The target is a CR-type domain-containing protein.

Target sequence: MVRCAFCNGEGKDPFHLLSYLATCQVCSGRGIVNLQEPAIKCVYCNGSGRNPNDGRITCPVCFGKGAVSVDKNSAECPECHGTGKSRESKLPCLKCKGKGVVKK

Starting binder sequence: QSLREFVREQLRKYKAEEAEKVARELMKVGRSFEEKIMIAEDIFAYYEEPREELSDEEREDLEFIVGVARNLVYEEALKRQ

In silico complex, binder last:
């Protein structure tokens, strides 16, 4: 179990889209999230759980969790060089799907 | 056809590299700010449904499509606010 990055463990939605009192959509108010091991810090959002292009939105790679599950036999993604970001767009790297690593 | 069913159909049509295309198709349905947010949440709900028999690759592709499509719908909705 890991602290929910999107709400920073508070369990409240910092995203005021429909209601400023809404429960955090990522952890459903628990302040913690489950991740299948092994997991690494999400490189796309740098662990924040927020979309780098608009912090009100959850990170599209980790879904707000701040970390991602990876294959234990993973290597640095050769296309994005570990950044998880596409050089040609605002989207996550397609090769590694934003995780920064690929299965060997 | 319900919004949820429509979202599911669109998500099935595309591969990971086409995530932007699915978002554009889903945006055609939502006319108001609230409708676009509902579409984005339906995309997320589809991801959270119990898996069927998916390979690891199929699961990763679905996760990527859902994540990117949901984000693009949200980004478009928030520009209008």

All structures and binding changes described here are computed predictions, not measurements.

## Positions 20 and 78

Does Glu20Asp/Leu78Lys raise predicted binding? It doesn't; it lowers it sharply. In the starting design, our first reference, the binder's Glu20 rests against the target's Leu91, while Leu78 on helix 4 nestles among the target's Leu17, Arg56 and Ile57. The variant has no reliable bound structure. Putting a positive charge beside two greasy residues and an arginine looks costly, though the shorter side chain at 20 may share the blame.

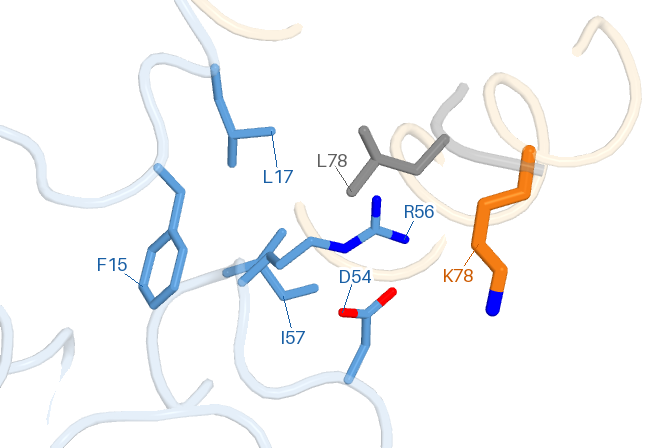
Leu78Lys near the target's Leu17, Arg56 and Ile57, with the old side chain in gray, the new one in orange and target residues in blue. Each close-up shows one of several predicted models, with close polar atoms joined by dashes; a bond that most other predictions lack is treated as absent in the text.

## Positions 47 and 63

If we introduce Tyr47Ile/Glu63Ala, should we expect the binder to improve? No, expect a decline. The binder's Tyr47 lies against the target's Phe63, and the binder's Glu63 grazes that same ring and the target's Lys99. Both replacements are smaller, and the binding mode becomes uncertain. They may leave the phenylalanine poorly covered, but their effects can't be separated.

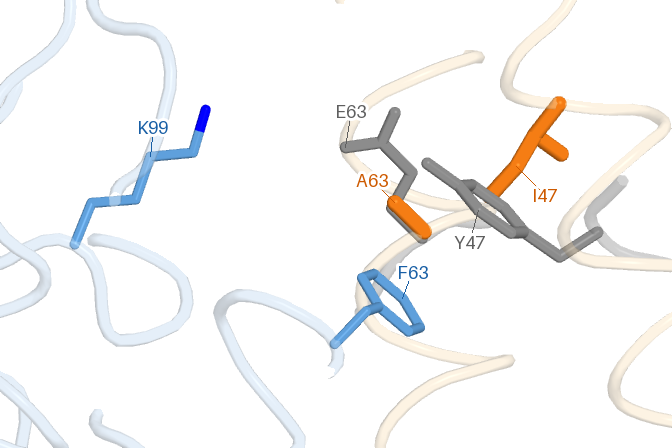
Tyr47Ile and Glu63Ala with the target's Phe63 and Lys99.

## Position 20

True or false: relative to the reference, Glu20Leu should favor binding. False; it is predicted to disfavor it. Since Glu20 touches the target's Leu91, a leucine might seem a natural partner, yet the variant doesn't settle into a convincing complex. The contact alone doesn't explain why.

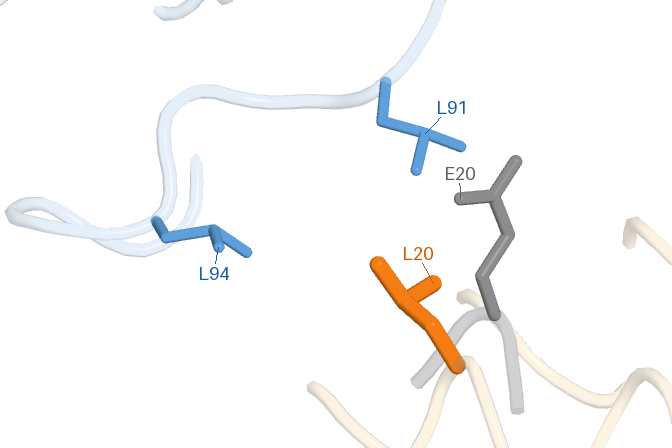
Glu20Leu beside the target's Leu91 and Leu94.

## Position 78

Would swapping the reference for the Leu78Glu variant improve our hit? No, the prediction is a major setback. Glutamate could in principle pair with the target's Arg56, but no dependable pose emerges. With Leu78 changed alone, we can infer that its nonpolar contact with the target's Leu17 and Ile57 is worth more than a possible salt bridge.

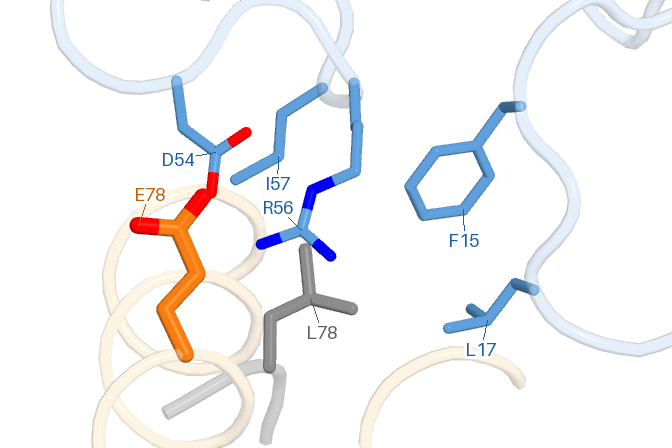
Leu78Glu laid onto the reference pose, near the target's Leu17, Asp54, Arg56 and Ile57.

## Positions 75 and 78

What does Glu75Leu/Leu78Lys do to predicted affinity? It lowers it. The binder's Glu75 hydrogen-bonds to the target's Asn51, which a leucine side chain cannot do, and lysine again brings charge to the greasy patch around Leu78. Either could account for the uncertain docking.

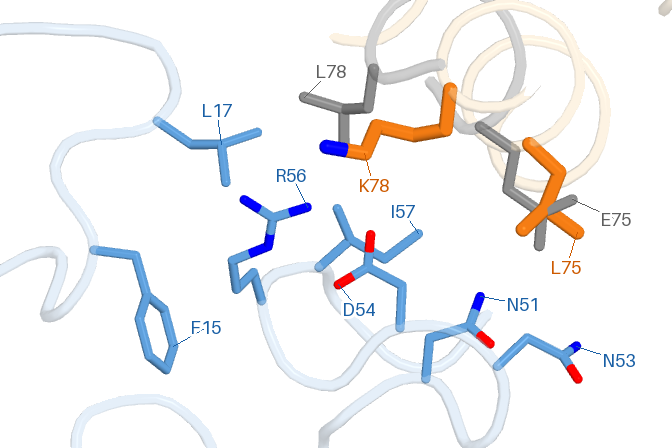
Glu75Leu and Leu78Lys with the target's Leu17, Asn51, Arg56 and Ile57.

## Positions 34 and 74

What happens to modelled affinity when Glu34Arg/Tyr74Arg is introduced? It falls. The binder's Glu34 has no lasting contact with the target, while Tyr74 leans on the target's Ile57. The variant can't be placed with confidence. Arginine is probably a poor partner for isoleucine, and both mutations add positive charge against a target already rich in lysine and arginine.

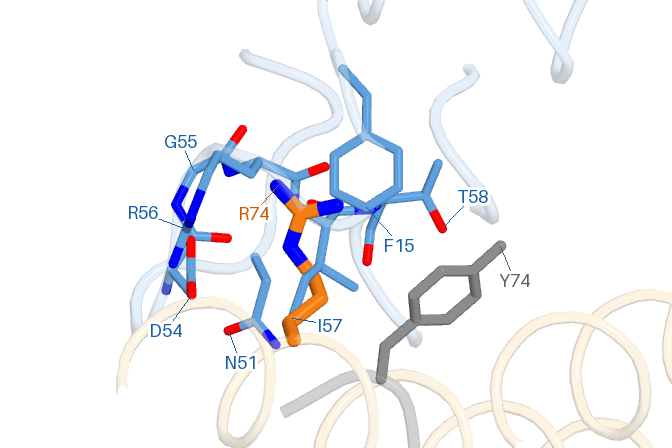
Tyr74Arg laid onto the reference pose, near the target's Arg56, Ile57 and Thr58.

## Positions 16 and 33

Does Ala16Trp/Phe33Met strengthen predicted binding? It doesn't; it weakens it. Both binder residues are peripheral: Ala16, in a loop, brushes the target's Leu94 and Lys97, and Phe33 on helix 3 just reaches the target's Leu17. No clear complex forms. Tryptophan may be too bulky for the loop, or the lost phenyl ring may matter.

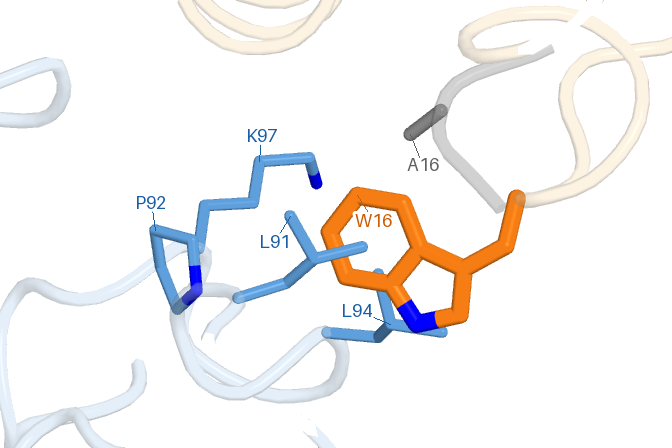
Ala16Trp laid onto the reference pose, near the target's Leu91, Pro92, Leu94 and Lys97.

## Position 21

With Lys21Glu, should we expect a better binder? Yes, a large improvement is expected. Position 21, on the binder's helix 2, makes no steady contact with the target as either lysine or glutamate, so direct contacts don't explain the gain. The charge reversal may suit the positively charged target at a distance, or it may steady the binder's own fold. This variant becomes the reference, and Glu21 is carried forward.

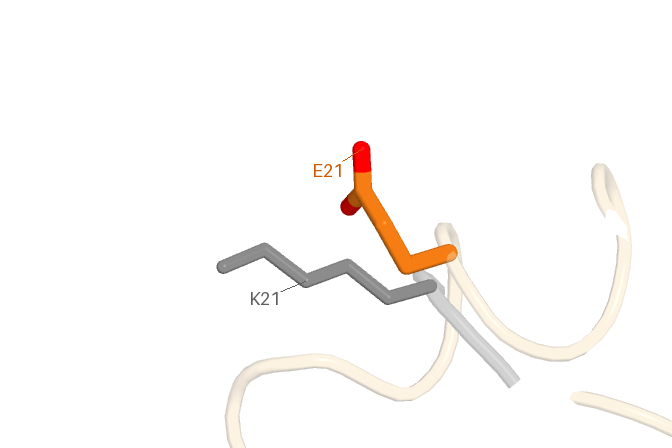
Lys21Glu, with no target residue close enough to be drawn.

## Positions 37 and 78

True or false: Ile37Thr/Leu78Val should favor binding over the new reference. False; it is predicted to disfavor it strongly. The binder's Ile37 skims the target's Leu18, and Leu78 sits against the target's Leu17 and Ile57. The variant loses a well-defined pose. Valine is nonpolar but shorter and less at home in a helix, so greasiness alone may not suffice at 78, though the polar threonine could also be responsible.

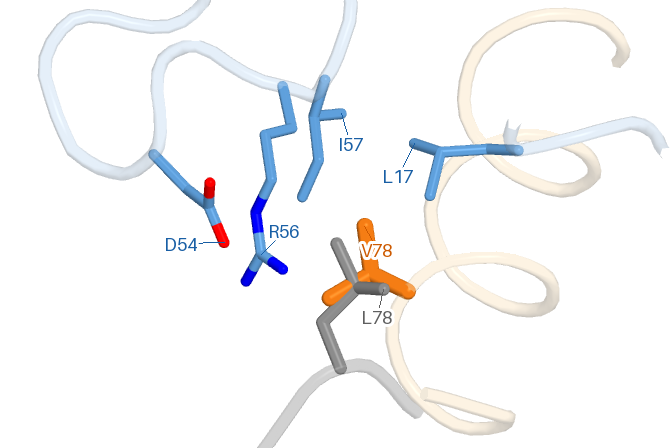
Leu78Val facing the target's Leu17, Arg56 and Ile57.

## Position 67

Would the Gly67Ile variant give us a better hit? No, it is a large predicted setback. The binder's Gly67 lies midway along helix 4, in light contact with the target's Pro60 and Phe63. With isoleucine there, no trustworthy complex appears. The likely reason is space: glycine lets the helix approach closely, and a branched side chain would push it away.

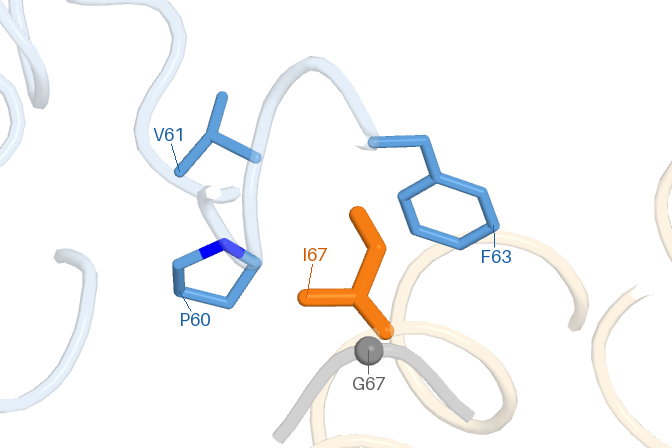
Gly67Ile against the target's Pro60, Val61 and Phe63.

## Position 46

What does Tyr46Phe do to computed affinity? It lowers it steeply. Neither ring at this helix 3 position holds a contact with the target, so the interface offers no explanation. Only a hydroxyl group is removed, and it may help support the binder's own structure.

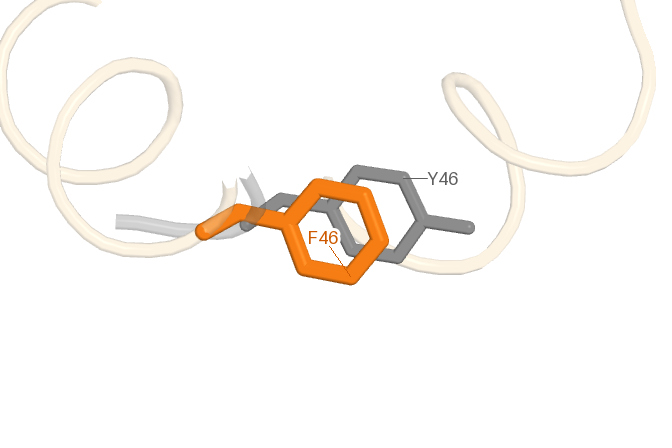
Tyr46Phe, with no target residue near enough to be shown.

## Position 41

What happens to predicted affinity with Glu41Arg? It drops a long way. The binder's Glu41, on helix 3, only grazes the target's Leu18, yet the arginine variant has no assured binding mode. So slight a contact explains little. Added bulk or positive charge facing a basic target could be the cause.

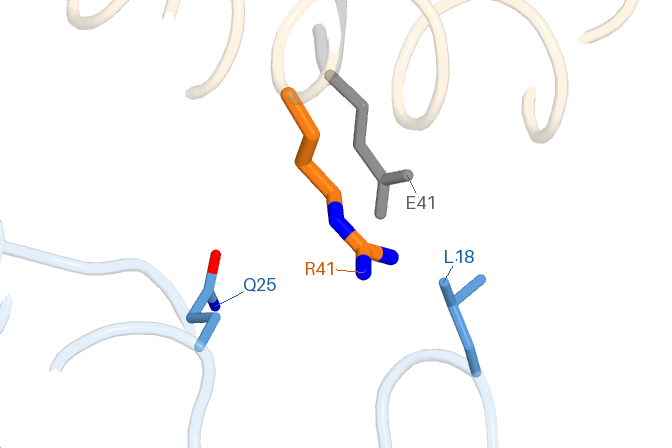
Glu41Arg laid onto the reference pose, near the target's Leu18 and Gln25.

## Positions 71 and 74

Does Asn71Asp/Tyr74His raise modelled binding? It doesn't; it lowers it greatly. The binder's Asn71 hydrogen-bonds to the target's Asn51 and the backbone of Thr58, and also rests on Pro60. Aspartate has nearly the same shape, but its side chain cannot donate a hydrogen bond. Histidine, meanwhile, offers the target's Ile57 a smaller, more polar ring than tyrosine. Either change could be what unsettles the pose.

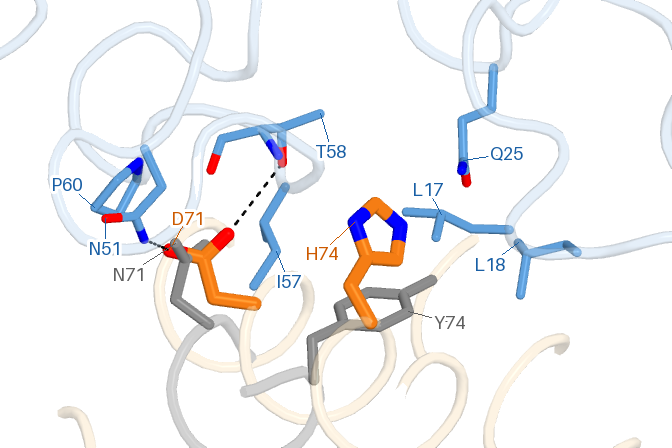
Asn71Asp and Tyr74His with the target's Asn51, Ile57, Thr58 and Pro60.

## Position 72

If we introduce Leu72Tyr, should we expect an improvement? No, expect a steep decline. The binder's Leu72 makes only glancing contact with the target's Leu91, and the tyrosine variant yields no credible complex. A larger ring with a polar tip may crowd the interface or disturb how helix 4 fits against the rest of the binder.

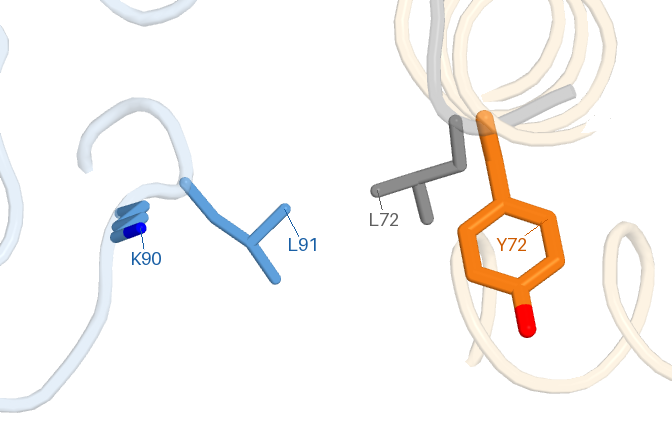
Leu72Tyr near the target's Lys90 and Leu91.

## Position 63

True or false: Glu63Asp should favor binding. False; the prediction is weaker binding. In the current reference, the binder's Glu63 lies snugly against the target's Phe63, whereas aspartate only brushes the ring. The charge is unchanged, which suggests that glutamate's extra carbon supplies useful reach. That also fits the earlier decline with alanine here, although Tyr47 changed in that variant too.

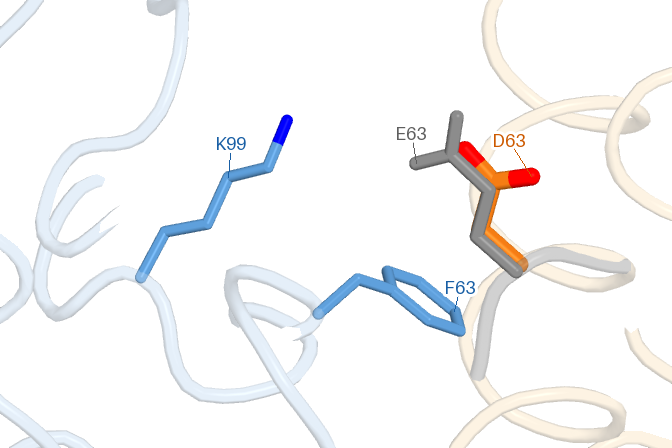
Glu63Asp beside the target's Phe63 and Lys99.

## Position 64

Would trading the reference for the Phe64Trp variant improve our hit? No, a severe setback is predicted. The binder's Phe64 fits among the target's Pro92, Leu94 and Lys97. Tryptophan keeps the aromatic character, but the complex becomes ill-defined, suggesting that this niche suits a single ring and has little room for two.

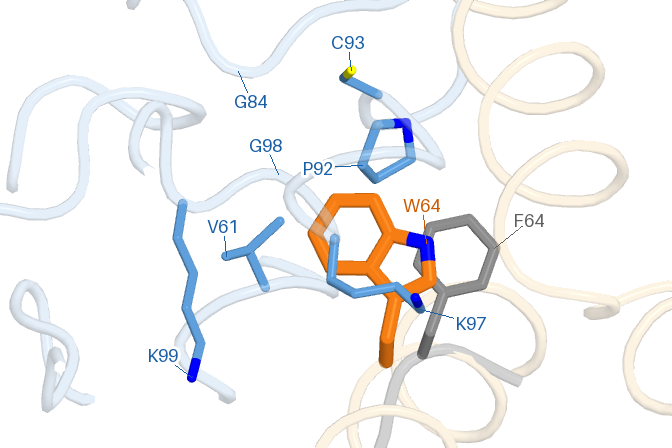
Phe64Trp laid onto the reference pose, near the target's Pro92, Cys93, Lys97 and Lys99.

## Positions 37 and 74

What does Ile37Met/Tyr74Leu do to predicted affinity? It raises it. Where the binder's Tyr74 met the target's Ile57, Leu74 meets both Ile57 and Leu18. At 37, a faint contact with the target's Leu18 gives way to an equally faint one with Leu17. The binder's Phe44 also changes partners, from the target's Phe63 to Gln25.

A leucine bridging two aliphatic side chains is an appealing explanation, but neither mutation is tested alone, so the credit belongs to the pair. Both join Glu21 in the new reference.

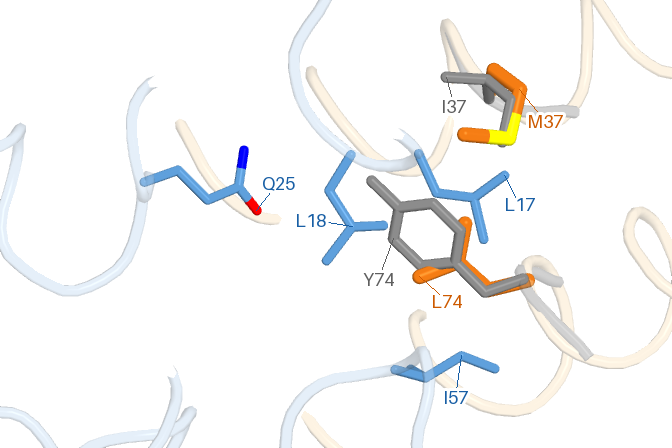
Ile37Met and Tyr74Leu with the target's Leu17, Leu18, Gln25 and Ile57.

## Position 74

What happens to computed affinity when Leu74Ala is introduced? It falls sharply, and the pose is no longer reliable. Alanine's methyl group is presumably too short to span the target's Leu18 and Ile57 as leucine does. Together with the declines in the variants carrying arginine or histidine here, this points to a need for substantial nonpolar surface.

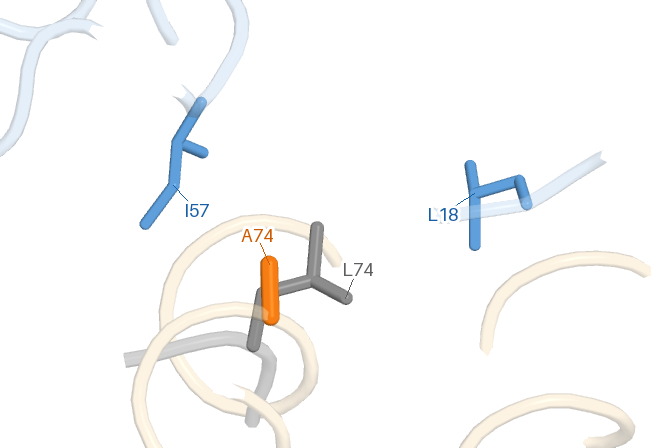
Leu74Ala opposite the target's Leu18 and Ile57.

## Position 75

Does Glu75Gln raise predicted binding? It doesn't; it lowers it. The binder's Glu75 hydrogen-bonds to the target's Asn51, while glutamine gives up that bond and leans on the target's Ile57. The binder's Met37 gains contact with the target's Leu18, but apparently not enough to compensate. The charged carboxylate seems the better partner for Asn51, consistent with the earlier decline in the variant carrying leucine here.

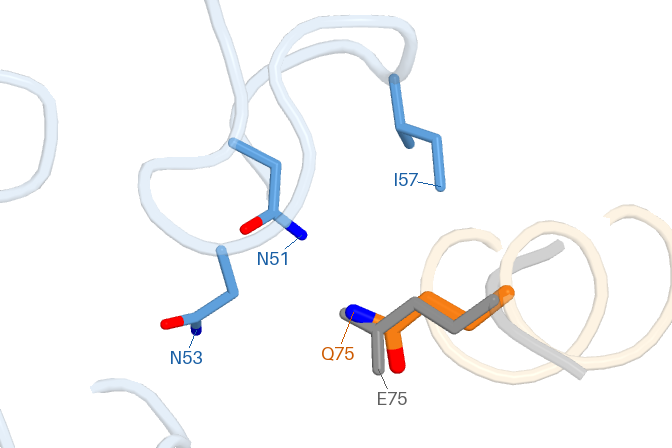
Glu75Gln with the target's Asn51, Asn53 and Ile57.

## The resulting design

The best design overall carries Lys21Glu/Ile37Met/Tyr74Leu. It is predicted to bind far better than the starting design, with a confidently modelled interface.

Final binder sequence: QSLREFVREQLRKYKAEEAEEVARELMKVGRSFEEKMMIAEDIFAYYEEPREELSDEEREDLEFIVGVARNLVLEEALKRQ

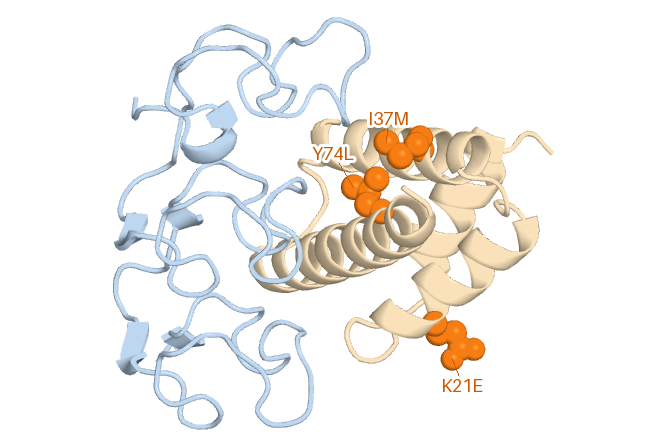
The final complex, with the target in pale blue, the binder in pale orange and the side chains that differ from the start as orange spheres.

## What this target wants

The predictions favor a binder that lays helix 4 across the target's loops, with well-sized nonpolar side chains toward each end. Leu74 and Leu78 cover the target's Leu17, Leu18 and Ile57. Phe64 and Val68 meet the patch around the target's Leu91, Pro92 and Leu94, helped by Glu20. The binder's Tyr47, Glu63 and Val66 surround the target's Phe63.

Between those ends, the favored design keeps glycine at 67 and a set of hydrogen bonds: Arg70 to the target's Gln25 and Thr58, Asn71 to Asn51 and the Thr58 backbone, and Glu75 to Asn51. The binder's Glu60 and Asp61 form salt bridges with the target's Lys99 and Lys97, respectively. These two acids, like Phe44, Val66, Val68 and Arg70, are never mutated, so their importance rests on the modelled contacts alone.

The predictions argue against extra bulk at 64, 67 and 72, shorter side chains at 63 and 74, charge at 78, arginine at 41, and loss of the acid at 20 or 75. Away from the interface they favor glutamate at 21 and tyrosine at 46, two positions with large predicted effects despite no steady contact with the target.